# Editing a minibinder against a bacterial DUF1287 protein

The target is a bacterial DUF1287 domain-containing protein, possibly just one domain of it: MLHLEEVWVYRALGIDLQKLVHEDMRDNFSAYPSTRIWGLTKPDSNIDHRRVPNLQTFFKRHGTMLPITNNADTYKAGDIVTWMLPGNLPHIGIVVDTYAVDNKTPLIVHNIGAGSQREDVLFRYKITGHYRY

The starting design is an 85-residue minibinder: QNYDKPLEENYGVRLKSEDETYSVTIEKNDDGEISYYLQSKDADGNLVAKRIPQDKVKGKTVNEIVKDLEKILGIKLEIIEVIEI

Predicted complex (target, then binder):
């Protein structure tokens, strides 16, 4: 289950991510994994943007999918990164322009149950996607 | 976080199994219906989900929801977080 951090960030930029994802799923439902993963037959405007697999599809379709690397400097401020957390929980965050104590690894803004946080987590979990929009 | 108060309709729960092979997530659709999904990986490592039959959730606390799900699934669950849905 996705927290709404990405929606908030994009709204501050004048981009309605919730609407864009829902409309693309409405018009291109077979491109999205909702039936395969959850058995859904149609999009849902409350759910569509909350699911990391749908966001990965959206950013692949309308943004740029970038290589997953172990090199911190390939992750630029504004990039979207996705992970798989323990328990097979998809997760998402945004790379920011501040750095961890190593002065090399960018921090991530994300929400993992304690509200919006900037944390040194880029390499803490298995990365499943890297996107630029 | 207060696990002994009833959940508001705009909050959900994320749980994981003790052995970290399963998670349970909550979906609330446009009609306001709430479903729980048991998530795991298939043999190829792809995320898969199975809908869990749900009991009425209004007025239930997080602890009550966890106990109900443990009974339905036969597994021990840990609360990861209570989240806005």
């Amino acid at each position: 289950m996705l927290h709404l951090e990405e929606v908030w960030v994009y709204r501050a930029l004048g981009i309605d991510l919730q609407k864009l994802v829902h409309e693309d799923m409405r018009d291109n439902f077979s491109a999205y994994p909702s039936t395969r993963i959850w058995g859904l037959t149609k999009p849902d405007s409350n759910i569509d943007h909350r699911r990391v697999p749908n966001l990965q599809t959206f950013f692949k379709r309308h943004g740029t999918m970038l290589p997953i690397t172990n090199n911190a400097d390939t992750y630029k401020a504004g990039d979207i990164v996705t992970w798989m957390l323990p328990g097979n929980l998809p997760h998402i965050g945004i790379v920011v322009d501040t750095y961890a104590v190593d002065n090399k690894t960018p921090l991530i803004v994300h929400n993992i149950g304690a509200g919006s946080q900037r944390e040194d987590v880029l390499f803490r979990y298995k990365i499943t996607g890297h996107y630029r929009y | 976080q207060n696990y002994d108060k009833p959940l508001e309709e705009n909050y959900g729960v994320r749980l994981k199994s003790e052995d970290e092979t399963y998670s349970v997530t909550i979906e609330k659709n446009d009609d306001g219906e709430i479903s729980y999904y048991l998530q795991s990986k298939d043999a190829d490592g792809n995320l898969v989900a199975k809908r869990i039959p749900q009991d009425k959730v209004k007025g239930k606390t997080v602890n009550e929801i966890v106990k109900d799900l443990e009974k339905i699934l036969g597994i021990k669950l840990e609360i990861i977080e209570v989240i806005e849905i």

The target site includes a helical patch at Ile37 and Trp38, a loop from Asp44 to Ile47 with Arg51 nearby, and a stretch from Met84 to Pro90 that offers both backbone hydrogen bonds and nonpolar surface. The binder meets these mostly with its strands, and its C-terminal end reaches the target's Met1, Arg50 and Gly113.

All structures and changes in binding here are computed, and none has been checked by experiment. Each step edits the baseline, meaning the best design so far.

## Step 1: Gln39→Ser

With Gln39→Ser, predicted affinity decreases, and the edit is dropped. The glutamine, on the binder's third strand, hydrogen bonds to target Trp38. Serine appears too short to reach it and only grazes target Asn88, with nothing to offset the loss.

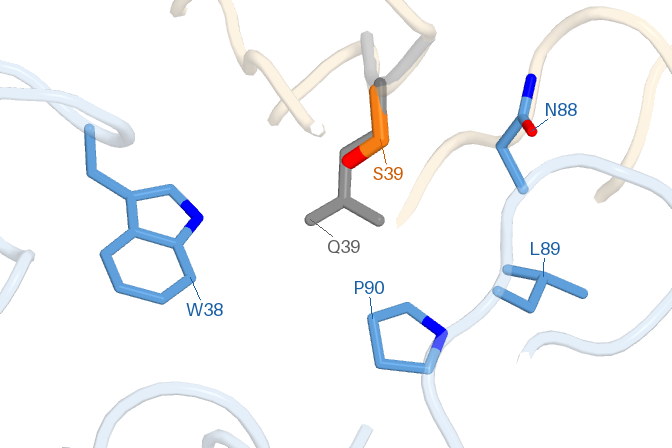
Gln39→Ser beside target Trp38, Asn88, Leu89 and Pro90, with the old side chain gray, the new one orange and target residues blue. Only one of the repeated predictions is pictured each time, with dashes for its possible hydrogen bonds; the discussion ignores those that don't recur across predictions.

## Step 2: Gln39→Glu

Gln39→Glu is predicted to be harmless but no improvement, so the baseline stays. Glutamate has glutamine's reach and keeps the hydrogen bond to target Trp38, which may explain the tolerance. Elsewhere, binder Ser23 and Glu81 lose side-chain hydrogen bonds to the target backbone.

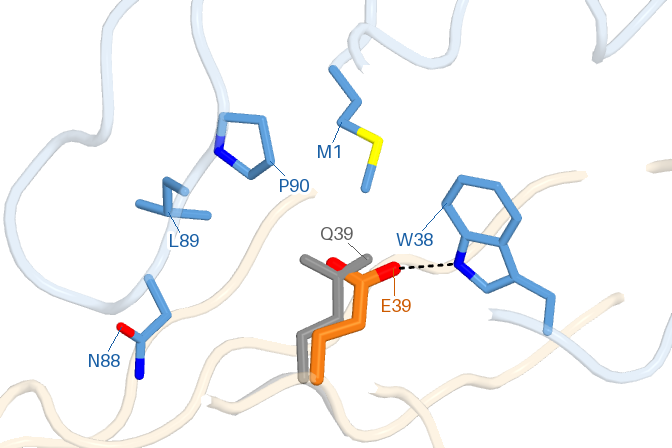
Gln39→Glu with target Trp38, Asn88, Leu89 and Pro90.

## Step 3: Asn29→Ala, Val48→Tyr, Ile83→Met

Together, Asn29→Ala, Val48→Tyr and Ile83→Met leave predicted affinity about the same and are not kept. Binder positions 29 and 48 only skim the target before and after, so they probably have little to lose. Met83 gives up isoleucine's contact with target Met1.

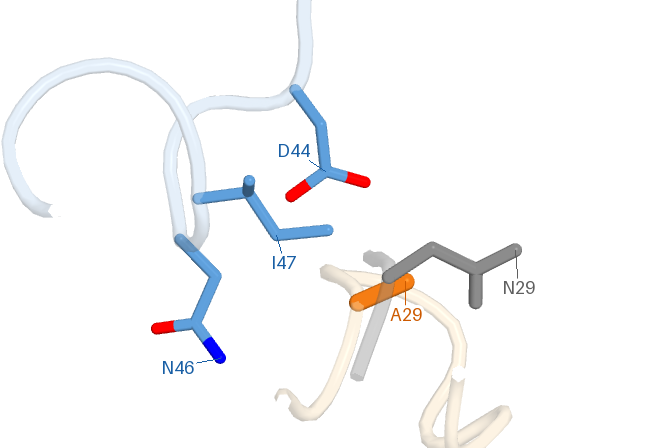
Asn29→Ala near target Asp44, Asn46 and Ile47.

## Step 4: Ser23→Tyr, Lys28→His, Gln39→Gly

The combination of Ser23→Tyr, Lys28→His and Gln39→Gly is computed to be strongly unfavorable and is discarded. The original residues hydrogen bond to target Gly87, Asn46 and Trp38, respectively, while the variant cannot be placed reliably. Tyrosine may crowd the space beside Gly87, but no single edit can be blamed.

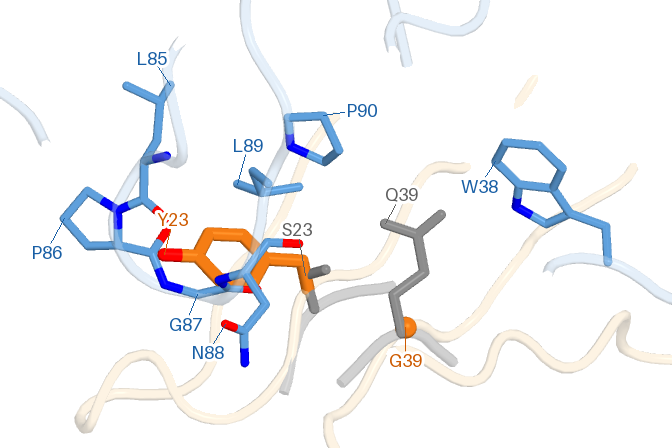
Ser23→Tyr and Gln39→Gly overlaid on the baseline pose, near target Trp38 and Leu85 through Pro90.

## Step 5: Ser23→Leu, Glu27→Ile, Ile85→Val

Predicted affinity decreases sharply with Ser23→Leu, Glu27→Ile and Ile85→Val, so the baseline stands. The variant's binding geometry is uncertain. Leucine cannot make serine's side-chain hydrogen bond to target Gly87, isoleucine cannot replace glutamate's salt bridge to target Arg51, and valine trims a side chain that lay against target Met1. Any of these could contribute.

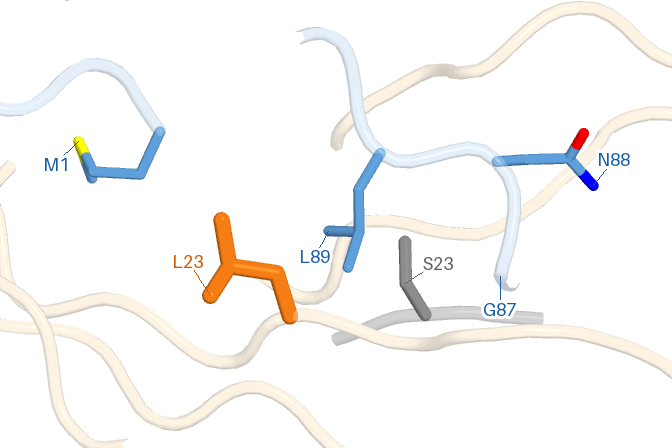
Ser23→Leu overlaid on the baseline pose, with target Gly87, Asn88 and Leu89.

## Step 6: Glu81→Arg

Glu81→Arg is predicted to be harmful and is set aside. On the binder's fifth strand, glutamate rests against target Gly113 and hydrogen bonds to its backbone. Arginine is longer, oppositely charged and a hydrogen bond donor, so it may suit this spot poorly, though no dependable pose shows how.

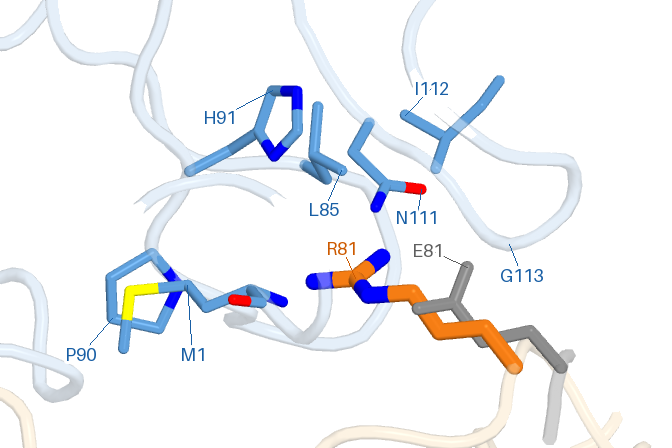
Glu81→Arg with target residues including Asn111, Ile112 and Gly113.

## Step 7: Tyr37→Arg

Tyr37→Arg brings a large decrease in predicted affinity and is rejected. The binder's tyrosine, on its third strand, lies against target Trp38. The variant has no convincing placement, which suggests that a flexible, charged chain is a poor substitute for an aromatic ring here.

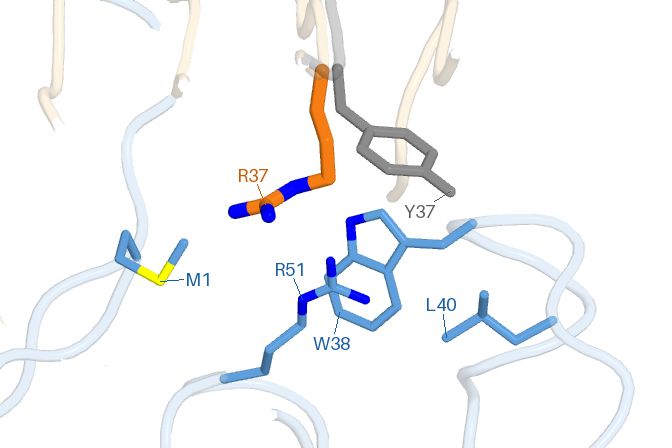
Tyr37→Arg superimposed on the baseline pose, near target Trp38, Leu40 and Arg51.

## Step 8: Ala49→Gln

Ala49→Gln is computed to be highly unfavorable, leaving the baseline unchanged. This fourth-strand alanine pairs its backbone with target Ile37 and nestles against both Ile37 and Trp38. Such a close approach probably leaves little room for glutamine, although the variant's pose is unresolved.

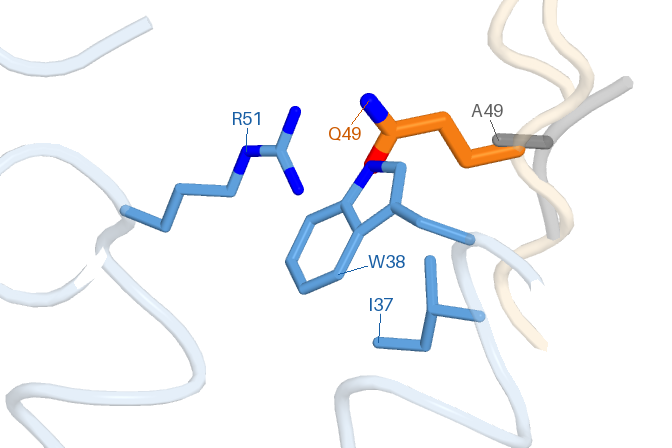
Ala49→Gln superimposed on the baseline pose, with target Ile37, Trp38 and Arg51.

## Step 9: Thr21→Glu, Gln39→Asn, Val48→Ile

With Thr21→Glu, Gln39→Asn and Val48→Ile, predicted affinity increases, and all three enter the baseline. On the binder's second strand, Glu21 keeps threonine's backbone hydrogen bond to target Asn88 and adds a bond to the backbone of target Gly87. Asn39 loses the bond to target Trp38, so that bond seems dispensable in this setting, and Ile48 stays peripheral.

The pose also shifts: binder Leu47 gains contact with target Asn88, while binder Glu20 loses its backbone pairing with Gly87. The gain cannot be assigned to one edit.

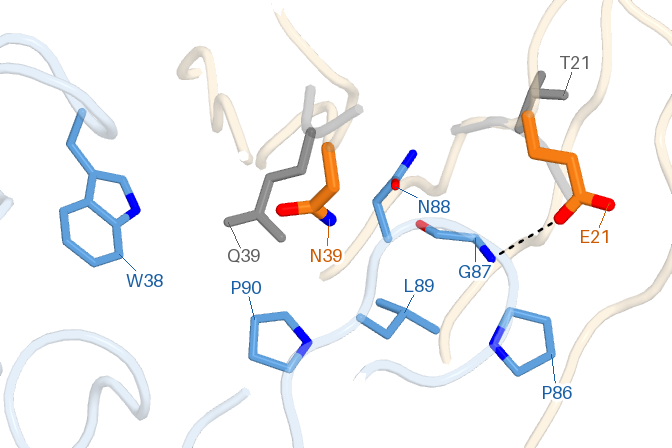
Gln39→Asn and Thr21→Glu with target Trp38 and Pro86 through Pro90.

## Step 10: Ser40→Gly

Ser40→Gly is computed to be strongly favorable and is carried forward. Either residue at this third-strand position only brushes target Asn88, so direct contacts do not explain the result.

Glycine's flexibility may let the sheet settle differently. Binder Asn10 now meets target Arg50, binder Glu21 trades its hydrogen bonds for contact with target Pro86, and binder Leu47 leaves target Asn88 while gaining a backbone hydrogen bond to target Arg36.

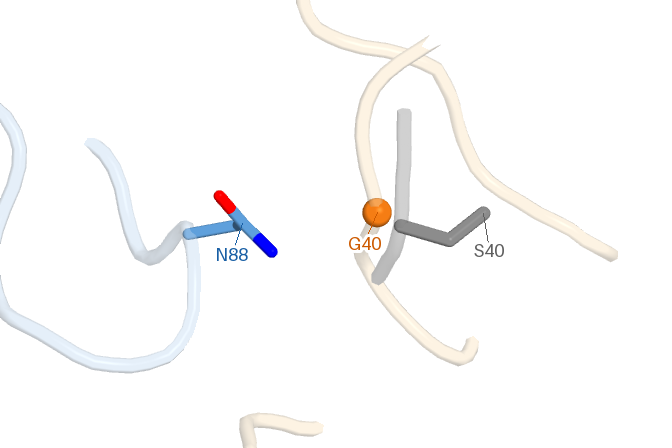
Ser40→Gly beside target Asn88.

## Step 11: Gly12→Ala

Gly12→Ala is predicted to be helpful and joins the baseline. Glycine, on the binder's first strand, hardly reaches target Leu89, whereas alanine sits against it. The added methyl group plausibly covers more of that nonpolar side chain. Binder Ala49 also gains contact with target Trp38, while binder Leu47 loses contact with target Met84.

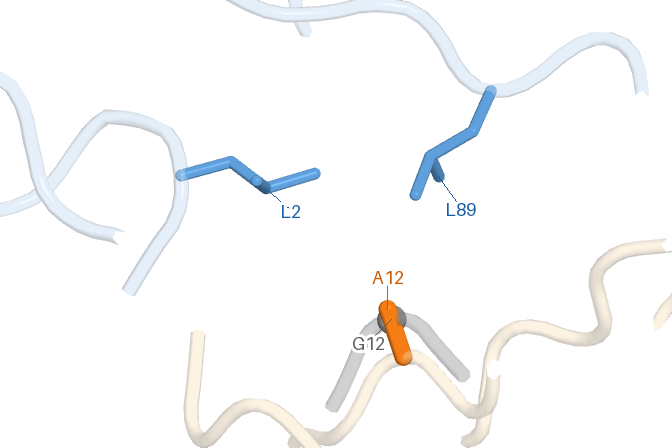
Gly12→Ala with target Leu2 and Leu89.

## Step 12: Ser23→Asn

After Ser23→Asn, predicted affinity decreases steeply, so serine stays. Asparagine preserves the second strand's backbone pairing with target Gly87 and the contact with target Leu89, but loses the side-chain hydrogen bond to Gly87. Binder Ala12 also parts from Leu89. Polarity alone seems insufficient, and serine's small hydroxyl probably fits where larger groups do not.

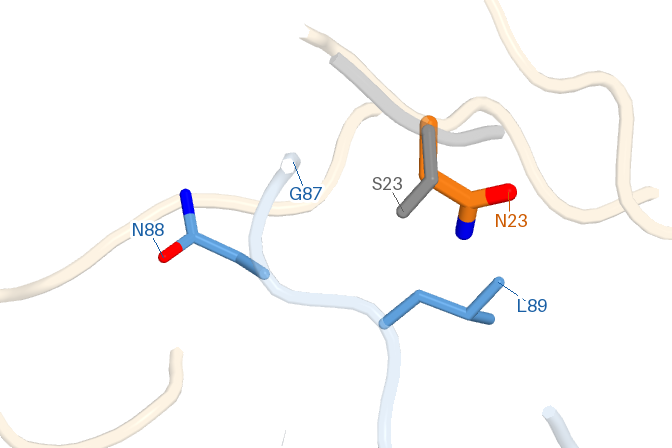
Ser23→Asn beside target Gly87, Asn88 and Leu89.

## Step 13: Lys28→Arg

Lys28→Arg is computed to be neutral and is not adopted. Both residues hydrogen bond to target Asn46 through the backbone of the binder's second strand, which likely explains why exchanging one positive side chain for another matters little.

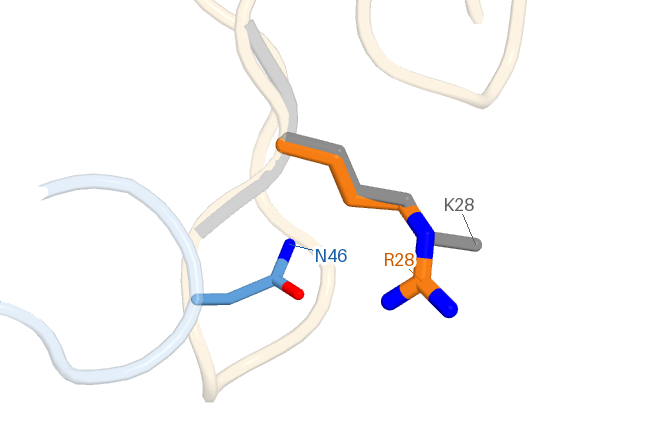
Lys28→Arg next to target Asn46.

## Step 14: Asn29→Glu, Ala49→Glu, Ile83→Ala

Asn29→Glu, Ala49→Glu and Ile83→Ala are jointly predicted to be very harmful, and none is kept. Binder Glu49 gains a salt bridge to target Arg51 but loses the backbone pairing with target Ile37. Binder Ala83 gives up contact with target Ile112, Glu29 remains marginal, and the pose shifts. This fits a need for a small residue at binder position 49, without isolating it.

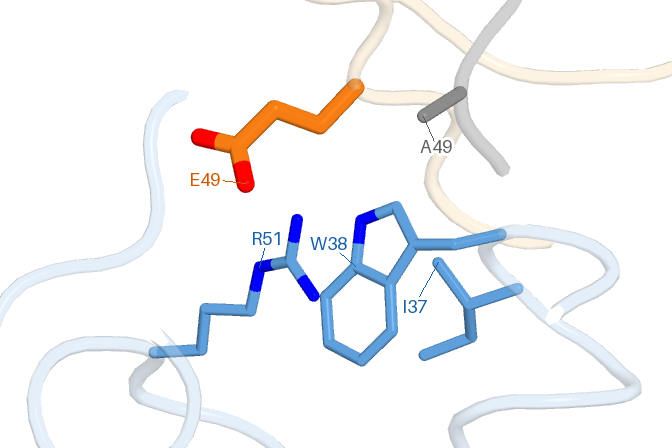
Ala49→Glu with target Ile37, Trp38 and Arg51.

## Step 15: Asp30→Asn

Predicted affinity hardly moves with Asp30→Asn, and the baseline holds. This binder loop aspartate sits near the like charge of target Asp44. Asparagine removes that repulsion and still bonds to target Asp44 and Ser45, but loses hydrogen bonds to the backbone of Ser45 and Asn46. The effects may cancel.

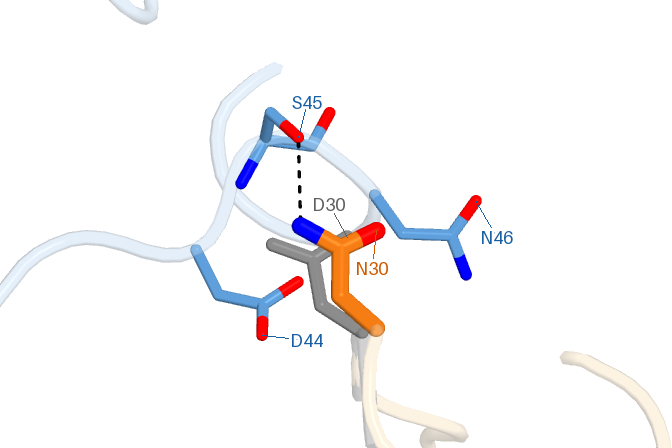
Asp30→Asn beside target Asp44, Ser45 and Asn46.

## Step 16: Glu21→Gly

Glu21→Gly is computed to be very unfavorable, so glutamate remains. Its side chain leans on target Pro86, whereas glycine makes only a glancing contact with target Gly87. Losing that packing, and perhaps loosening the binder's strand, could account for the drop.

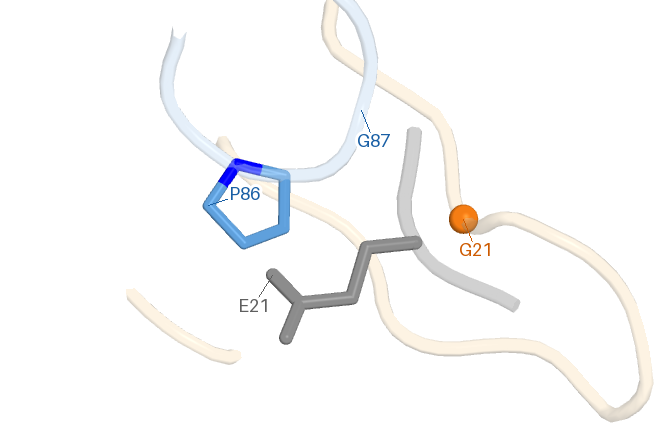
Glu21→Gly with target Pro86 and Gly87.

## Step 17: Leu47→Tyr

Leu47→Tyr is predicted to be harmless, but offers no gain and is left out. Both fourth-strand residues contact target Ile37 and Pro90. The larger ring reaches target Pro53 and Met84, while the contact with target Asn88 and the backbone hydrogen bond to target Arg36 disappear, apparently an even trade.

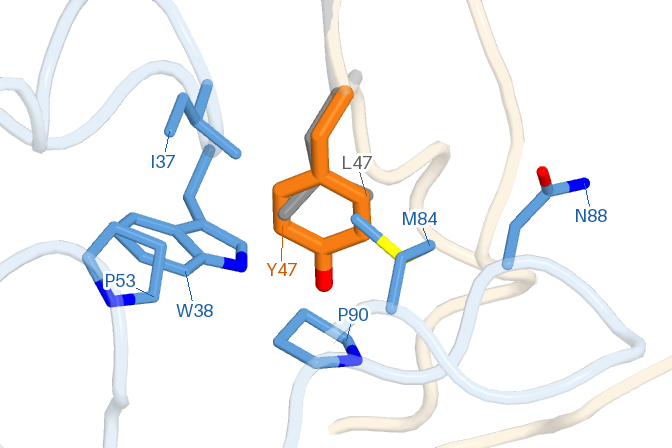
Leu47→Tyr among target Ile37, Pro53, Met84, Asn88 and Pro90.

## The final design

The best design comes from step 11: QNYDKPLEENYAVRLKSEDEEYSVTIEKNDDGEISYYLNGKDADGNLIAKRIPQDKVKGKTVNEIVKDLEKILGIKLEIIEVIEI

It carries Gly12→Ala, Thr21→Glu, Gln39→Asn, Ser40→Gly and Val48→Ile. Its predicted affinity is far higher than the starting design's, and its interface is modelled with confidence.

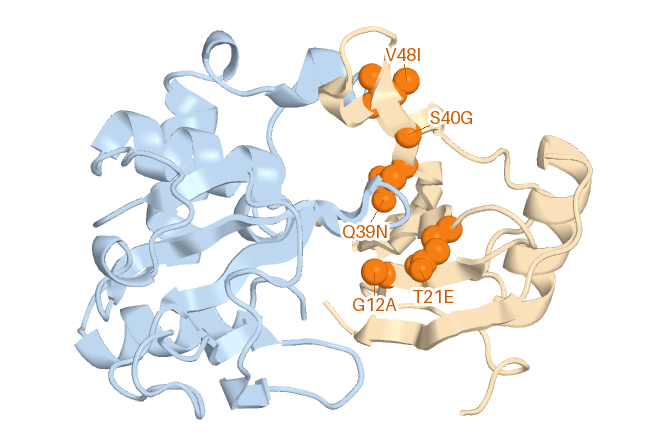
The final complex, with the target pale blue, the binder pale orange and side chains that differ from the start as orange spheres.

## What this target wants from a binder

The predictions favor a close fit along target Pro86 to Leu89. On the binder, that means serine at 23 to hydrogen bond with target Gly87, alanine at 12 against target Leu89, and a side chain at 21, such as glutamate, that reaches target Pro86. They also strongly favor glycine over serine at binder position 40, probably for indirect reasons.

At target Ile37 and Trp38, they favor the binder's aromatic Tyr37 and small Ala49, with leucine or tyrosine at 47. Binder Glu81 is preferred to arginine beside target Gly113. Binder Glu27 supplies a salt bridge to target Arg51, though it is never edited alone. Binder positions 28, 30 and 39 tolerate conservative replacements.

The predictions argue against enlarging binder Ser23 or Ala49, putting arginine at 37 or 81, removing the side chain at 21, or simply shortening 39 to serine.